The target was nuclear transport factor 2 from the mudskipper Periophthalmus magnuspinnatus. The site combined a helix, several strands and nearby loops, with hydrophobic side chains bordered by polar and charged ones. All structures and outcomes here were computed, and none was measured.

Target sequence: MFSQKQHQEEAQQVGSQFVRYYYNLFDTDRQQLQNLYTPESLLYWHGEVCRGSTQISSGITNLPFNKIVHVITTDDHQLTPQNYILSMVIGQLQMDSNRPVNFHETFLLKKESQSWMLINQAFRFTS

The starting binder was a nanobody (VHH), numbered sequentially along its chain: QVQLQESGGGLVQAGDSLRLSCAASGRNFFPLGMGWFRQAPGKEREFVAGIGWFTGSTHYADFVKGRFTISRDNVKNTVYLQMNSLKPEDTAVYYCAARAYVIGEDGDREVDYWGQGTQVTVSS

The two are predicted to dock like this:
């Protein structure tokens, strides 16, 4: 077994890869994001609460823009005592022709079989 | 800046139906929720119905539950209020309201916007 330091470093790598995959998919084919969630997943979106992959995907798909680009400014990832990955993202996004806006997003990832699943998530625009 | 434009008000008889519409327009904003308030003469403005923009979840004041239905059209950035079984006590100016996240030069923040109001008059 590797040391706790190596497990934290692996969690950082997985978390970093996951959030970049998440935003690339969000920006190119957001309907596919549904596959990242479980029936018990919970998303807080600016205080609105969605439960389960269907409601979460519906909310994301129905957001009123045609084109979006996310850019990560800073991301932090850590392994929790339950072996979940807690990720924090600070970045900018641009919807259509609007000015870029800052955002903060938190992800909690759980490994199920061979895949990392998004079980808790919170998103807010920030200044 | 964001502008809200209401339409659909008018004079009807008790028992009739009306449909109100409110369209949001502008740049550098994202709607977080939209809804309706009303104000009768001599009374305080009161909440009628609201809808969350991400979830589509609806909320109604107790006095209108079952008679009014709020809905939205994300493509048109528009919210609707279907008012059925209207009563004389529903007579009021109906205001569209929106909470939006606005990207401004003085910083980004949540802002509440109000329409100019549309008169609904229900005669007995």
């Amino acid at each position: 077994m590797f040391s706790q330091k190596q497990h934290q470093e692996e969690a950082q790598q997985v978390g970093s890869q996951f959030v970049r995959y998440y935003y690339n998919l969000f920006d190119t084919d957001r309907q596919q994001l549904q596959n990242l969630y479980t029936p018990e997943s919970l998303l807080y979106w600016h205080g609105e609460v969605c439960r389960g992959s269907t409601q979460i995907s519906s909310g994301i798909t129905n957001l009123p823009f045609n084109k979006i680009v996310h850019v990560i400014t800073t991301d932090d990832h850590q392994l929790t005592p339950q072996n979940y990955i807690l990720s924090m993202v600070i970045g900018q996004l641009q919807m259509d022709s609007n000015r870029p806006v800052n955002f903060h997003e938190t992800f909690l990832l759980k490994k199920e079989s061979q895949s990392w699943m998004l079980i808790n998530q919170a998103f807010r625009f920030t200044s | 800046q964001v502008q809200l434009q209401e339409s659909g008000g008018g004079l009807v008889q008790a028992g009739d139906s009306l449909r109100l519409s409110c369209a949001a327009s502008g740049r550098n904003f994202f709607p977080l929720g939209m809804g309706w308030f009303r104000q009768a003469p001599g009374k305080e403005r009161e909440f009628v119905a609201g809808i969350g923009w991400f979830t589509g979840s609806t909320h109604y004041a107790d006095f209108v539950k079952g008679r009014f239905t709020i809905s939205r059209d994300n493509v048109k950035n528009t919210v609707y209020l279907q008012m059925n079984s209207l009563k004389p006590e529903d007579t009021a100016v109906y205001y569209c309201a929106a909470r939006a996240y606005v990207i401004g030069e003085d910083g980004d923040r949540e802002v509440d916007y109000w329409g100019q109001g549309t008169q609904v008059t229900v005669s007995s």

Each design was built on, and compared with, the incumbent, the best design up to that point.

Design 1 carried W53N/E110D. Binder W53, in CDR2, had made a backbone hydrogen bond to target E48, while E110, in CDR3, had hydrogen-bonded to target H46 and formed a salt bridge with R124. Computed binding went up, and this design became the incumbent. N53 only grazed E48, and the shorter D110 kept the H46 bond without the salt bridge. Elsewhere, binder P31 met target P64 and binder Y101 met H46, so better seating of the loops may have outweighed the lost bonds.

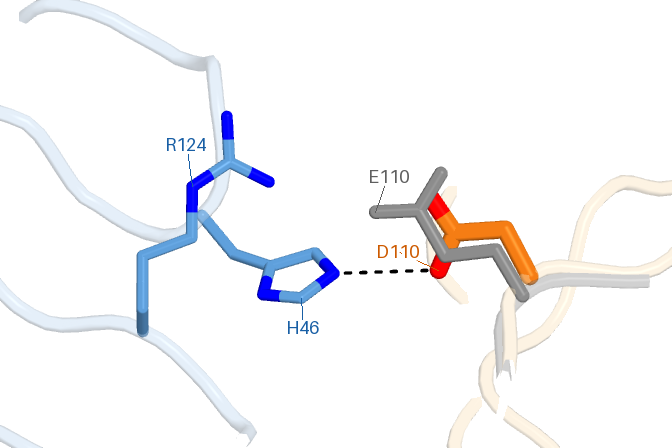
E110D near target H46 and R124, with the old side chain gray, the new one orange and target residues blue. Dashes in these pictures mark polar contacts in a single prediction; some don't hold up in repeat predictions, and the text doesn't count them.

Design 2 introduced F54Y/Y101L. Binder F54, in CDR2, had occupied a hydrophobic pocket formed by target L43, W45, C50, G59, I60 and L63. Binder Y101, in CDR3, had lain against target H46, V101 and F125 and bonded to the T126 backbone. The predicted loss was large, and no reliable pose emerged. Adding a hydroxyl in the pocket or removing the ring at 101 could each have been responsible.

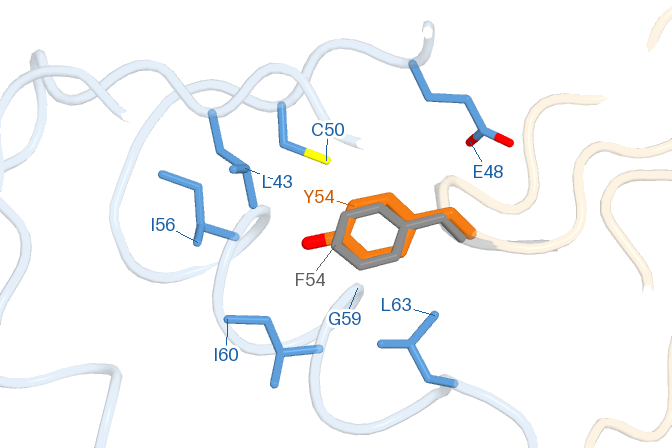
F54Y among target L43, E48, C50, I56, G59, I60 and L63.

In design 3, N28D/F54W/I103Y changed the pocket residue along with N28 (CDR1), which had bonded to target N98 and R99, and I103 (CDR3), which had touched target R99 and V101. The combination was predicted to weaken binding. D28 added a salt bridge to R99. W54 reached the same pocket residues but lost a backbone bond to target E48, and Y103 traded a backbone bond to R99 for contact with N98. The bulkier rings may have fitted less well.

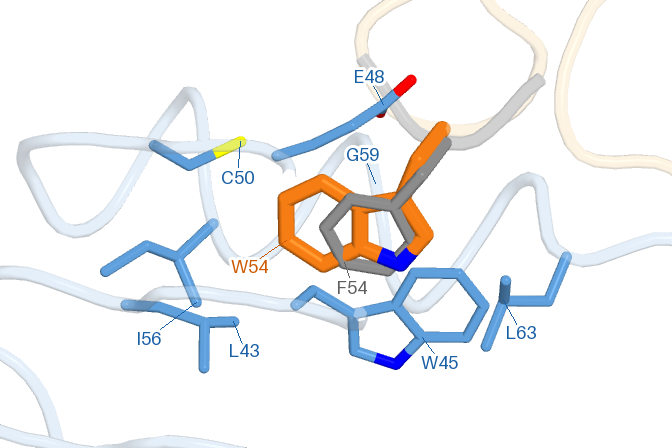
F54W with target L43, W45, E48, C50, I56, G59 and L63.

Design 4 tested F30W/T55D. Binder F30, in CDR1, had covered target W45, L63, P64, M95 and F125, and T55, in CDR2, had touched target C50 and bonded to E48 through both backbone and side chain. Computed binding went down. W30 kept similar contacts, exchanging target P64 for F65. D55 lost the side-chain bond and placed a negative charge beside E48, making repulsion a plausible contributor.

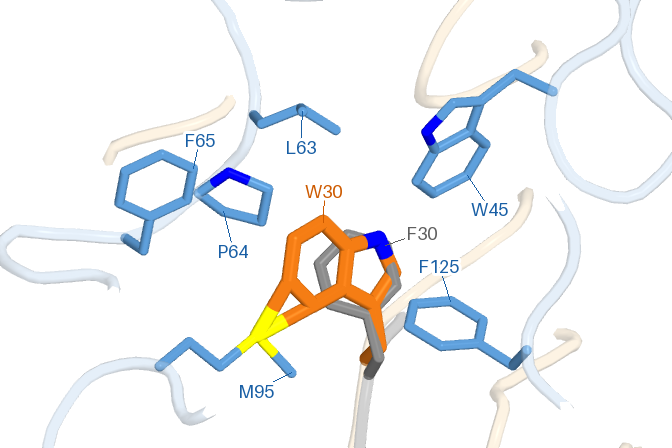
F30W beside target W45, L63, P64, F65, M95 and F125.

Design 5, F54T/I103E, replaced the ring in the pocket and the isoleucine lying on target R99 and V101. Binding was predicted to be severely impaired, and the binder could not be placed with confidence. Threonine was probably too small and polar for the pocket, although the glutamate may also have suited the valine surface poorly.

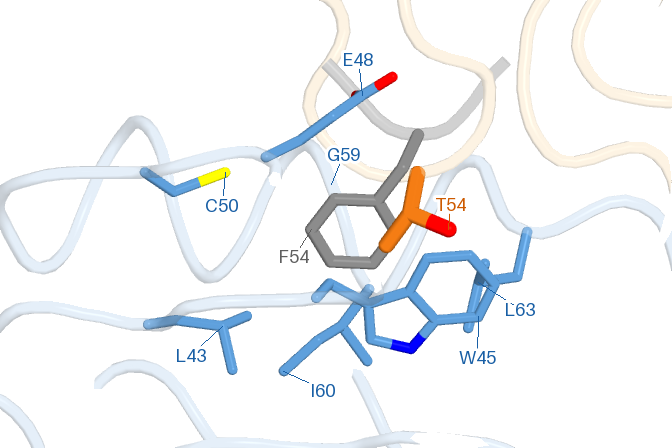
F54T with target L43, W45, E48, C50, G59, I60 and L63.

Design 6 paired L32V/G52N. Binder L32, in CDR1, had rested against target W45 and H46, whereas G52, in CDR2, had only brushed E48. Computed binding fell sharply, leaving no dependable pose to interpret. Valine may have been too short to reach the target rings, or asparagine may have disturbed CDR2.

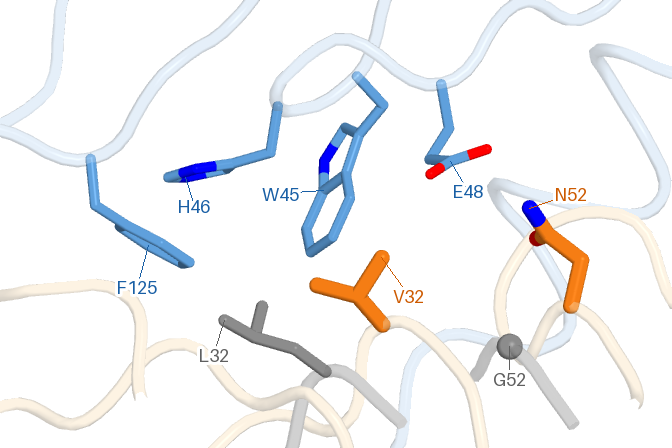
L32V/G52N near target W45, H46, E48 and F125.

Design 7 carried F30W/T55I, again changing the ring on the target's M95 and F125 patch and the threonine bonded to E48. The result was a predicted loss. The pose shifted, W30 retained only M95 and F125, and binder L32 left target W45 and H46. I55 touched target E48, C50 and Q55 but had no hydroxyl to offer. Either added bulk or the missing hydrogen bond could have displaced the binder.

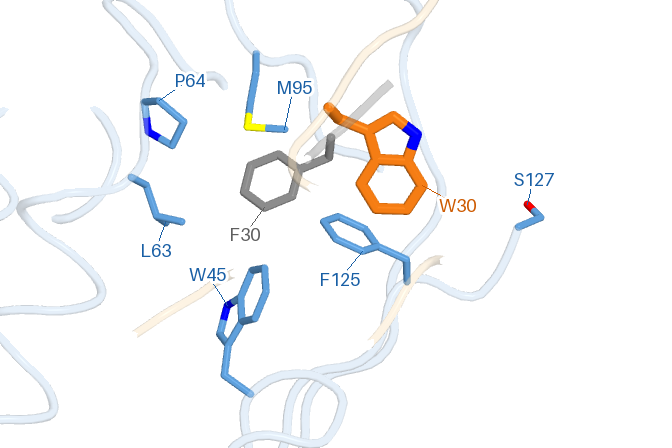
F30W with target W45, L63, P64, M95, F125 and S127.

With F54R/Y101N, design 8 altered both the pocket phenylalanine and the tyrosine lying on target H46, V101 and F125. It was predicted to weaken binding greatly, and its pose was uncertain. Burying a charge among hydrophobic residues is usually costly, and asparagine could probably not replace the tyrosine's broad face.

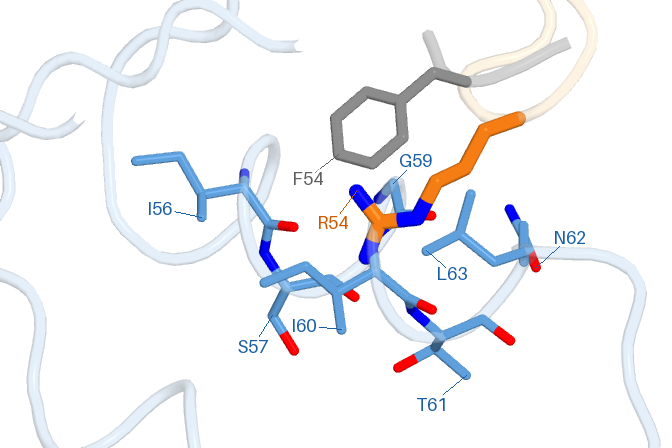
F54R, laid onto the earlier design's pose, near target I56, S57, G59, I60, T61, N62 and L63.

Design 9 combined N28D/N53M. Binder N28 had bonded to target N98 and the R99 backbone, and N53 had made little contact. The pair was predicted to improve binding and was carried forward. D28 preserved those bonds and added a salt bridge to R99, while M53 stayed at the margin of target E48. Charge pairing was the visible explanation, though N28D had also appeared in design 3 and was never tested alone.

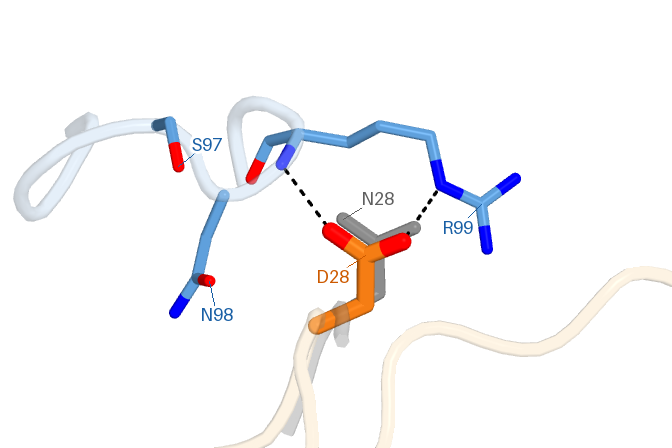
N28D beside target S97, N98 and R99.

Design 10 changed adjacent CDR1 residues with F30L/P31R. In the new incumbent, F30 touched target M95 and F125, and P31 touched P64. Computed binding went down steeply. L30 kept the hydrophobic contacts and R31 reached target H46 and F125, but binder D28 lost its hold on R99. Removing the rigid proline may have reshaped the loop.

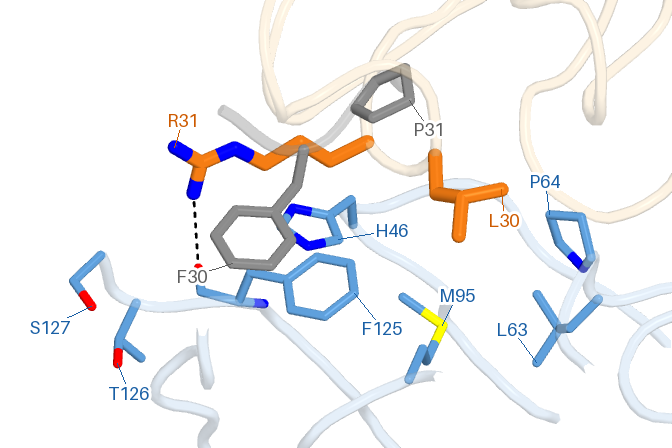
F30L/P31R, with the old binder laid onto the new pose, near target H46, L63, P64, M95, F125, T126 and S127.

Design 11 introduced F30Q/G104V, replacing the ring on target M95 and F125 and a CDR3 glycine at the edge of R99. These mutations were predicted to impair binding. Q30 touched target W45 and F125 but not M95, V104 remained peripheral, and binder Y101 and D110 both lost target H46. A polar amide was probably a poor partner for this hydrophobic patch.

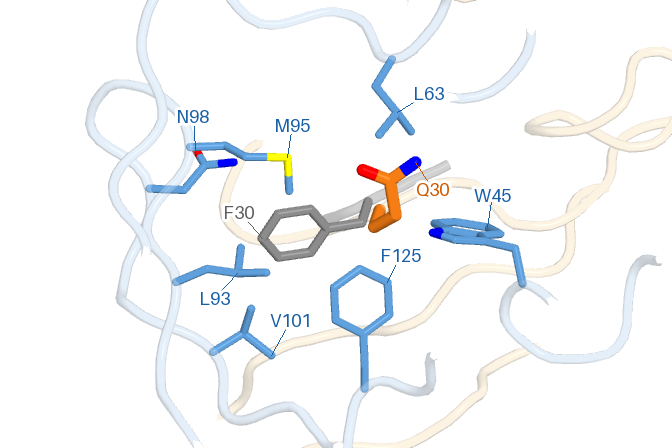
F30Q among target W45, L63, L93, M95, N98, V101 and F125.

In design 12, M53Y/Y101T changed a residue that scarcely reached target E48 and the tyrosine spanning target H46, V101 and F125. A large predicted loss followed. Y53 found target W45, L63 and P64, but T101 had no stable contact. Binder I103 lost its bond to target R99, and framework N74 lost its bond to target N62. The new CDR2 contacts apparently could not offset a loosened CDR3.

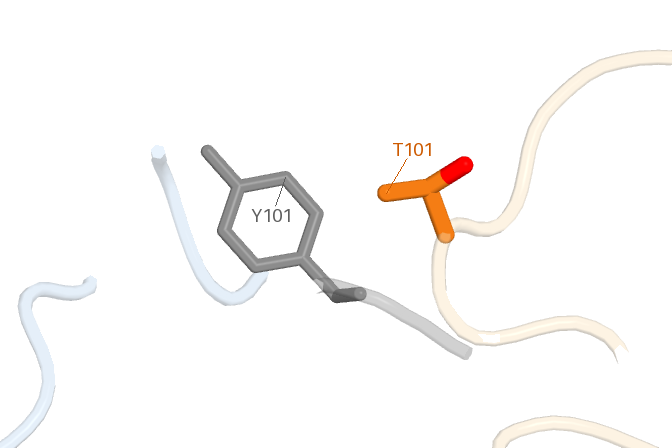
Y101T, with the old binder laid onto the new pose and no target residue close enough to be drawn.

Design 13 carried D28Y/T55Y/D108S. Binder D28 had paired with target R99, T55 had bonded to E48, and D108, in CDR3, had lain loosely near target V101, T126 and S127. Computed binding went down. S108 gained a backbone bond to S127, but Y28 lost the salt bridge, Y55 lost the side-chain bond to E48, and binder I103 left R99. The forfeited polar contacts were a likely cause.

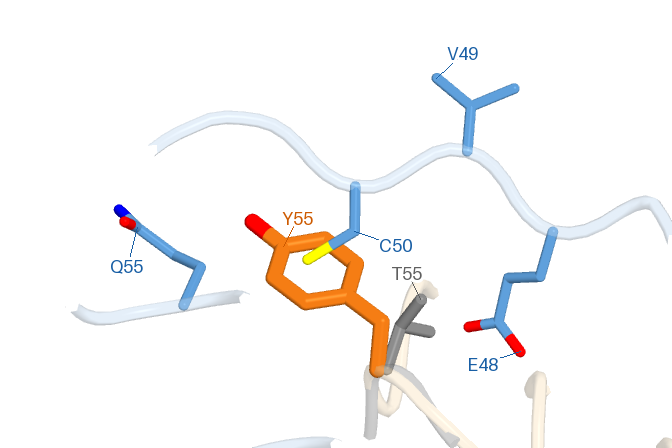
T55Y beside target E48, V49, C50 and Q55.

Design 14, F54Y/T55H/Y101T, changed the pocket residue, its E48-bonded neighbor and the ring on target V101 and F125. The prediction was for much weaker binding. Y54 stayed in the pocket and bonded to the backbone of target I56 and I60, so a hydroxyl could be accommodated there. However, H55 lacked the side-chain bond to E48, T101 retained only F125, and binder D110 lost target H46. As in design 12, shrinking residue 101 may have been costly.

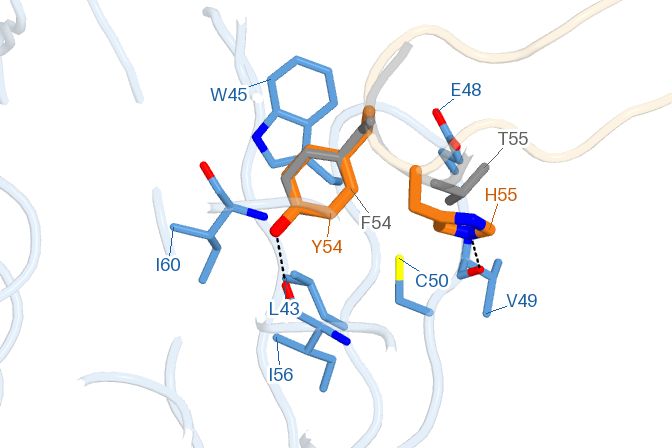
F54Y/T55H with target L43, W45, E48, V49, C50, I56 and I60.

Design 15 applied F54L/I103L to the pocket ring and the isoleucine on target R99 and V101. The outcome was a predicted loss. L103 reproduced the earlier contacts, whereas L54 no longer reached target L43 or I60. This suggested that hydrophobicity alone was insufficient and that the pocket had to be filled.

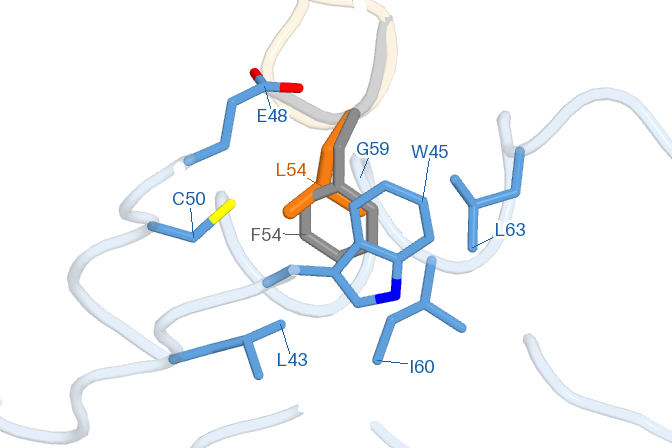
F54L with target L43, W45, E48, C50, G59, I60 and L63.

Design 16 tested G52R/Y101F. Binder G52 had lain at the fringe of target E48, and Y101 had supplemented its ring contacts with a bond to the target T126 backbone. Computed binding was essentially unchanged, and the incumbent stayed. R52 leaned on E48, while F101 kept target H46, V101 and F125 without the T126 bond. Unless the effects canceled, the tyrosine hydroxyl was dispensable and position 52 had room for a large side chain.

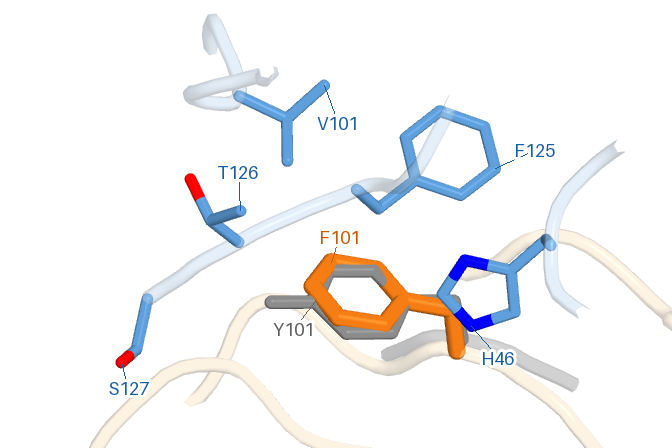
Y101F near target H46, V101, F125, T126 and S127.

Design 17 combined F30V/T55S/Y101F, at the binder positions touching target M95 and F125, bonding to E48, and covering H46, V101 and F125, respectively. It was predicted to strengthen binding and became the incumbent. V30 kept M95 and F125, and F101 kept V101 and F125. S55 preserved the E48 bonds and added a backbone bond to target Q55. Binder I103 gained target N98, although D28 lost R99, salt bridge included. Smaller side chains may have let the loops settle, but no single mutation could be credited.

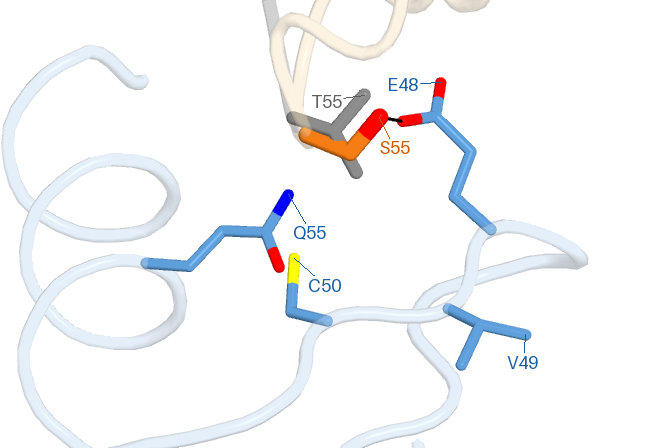
T55S beside target E48, V49, C50 and Q55.

Design 18 introduced V30Y/F101L. Both binder residues had touched target F125, with V30 also on M95 and F101 on V101. Computed binding went down. Y30 retained only M95 and L101 only F125, while binder P31 left target P64 and S55 lost its bond to target Q55. The salt bridge from binder D28 to target R99 returned, but apparently did not make up for the reduced hydrophobic coverage.

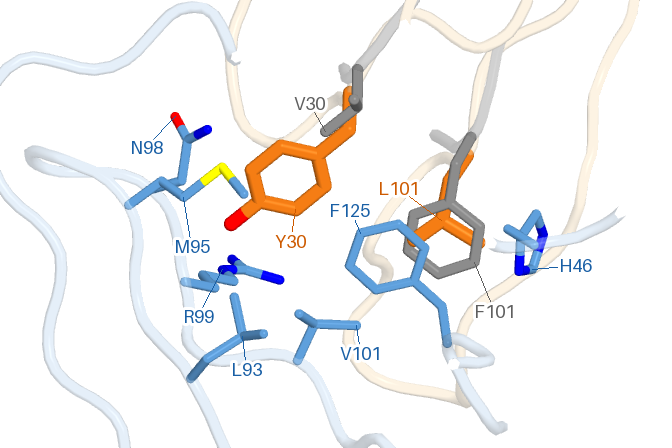
V30Y/F101L near target H46, L93, M95, N98, R99, V101 and F125.

Design 17 was the best overall, with a confidently modelled interface and a large predicted gain over the start. It carried N28D/F30V/W53M/T55S/Y101F/E110D.

Final sequence: QVQLQESGGGLVQAGDSLRLSCAASGRDFVPLGMGWFRQAPGKEREFVAGIGMFSGSTHYADFVKGRFTISRDNVKNTVYLQMNSLKPEDTAVYYCAARAFVIGEDGDRDVDYWGQGTQVTVSS

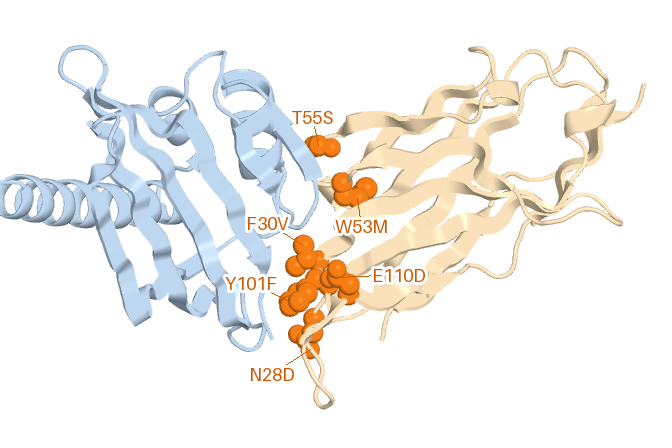
The final complex, with the target pale blue, the binder pale orange and side chains that differ from the start as orange spheres.

Because mutations always came in groups, the preferences at single positions are inferences. The predictions favor phenylalanine at binder position 54, filling the pocket of target L43, W45, C50, G59, I60 and L63, and an aromatic ring at binder 101, over target V101 and F125. Every design that replaced F54 or removed the ring at 101 gave a predicted loss. They also favor serine or threonine at binder 55 to bond with target E48, and valine or phenylalanine at binder 30 against target M95 and F125.

Supporting contacts came from binder P31 on target P64, L32 on W45 and H46, I103 on N98, R99 and V101, the G104 backbone on R99, and D110 on H46. Salt bridges to target R99 and R124 appeared optional. The predictions argue against acidic or bulky residues at binder 55, against tryptophan, tyrosine or glutamine at 30, and against adding peripheral contacts at the expense of the aromatic residues at 54 and 101.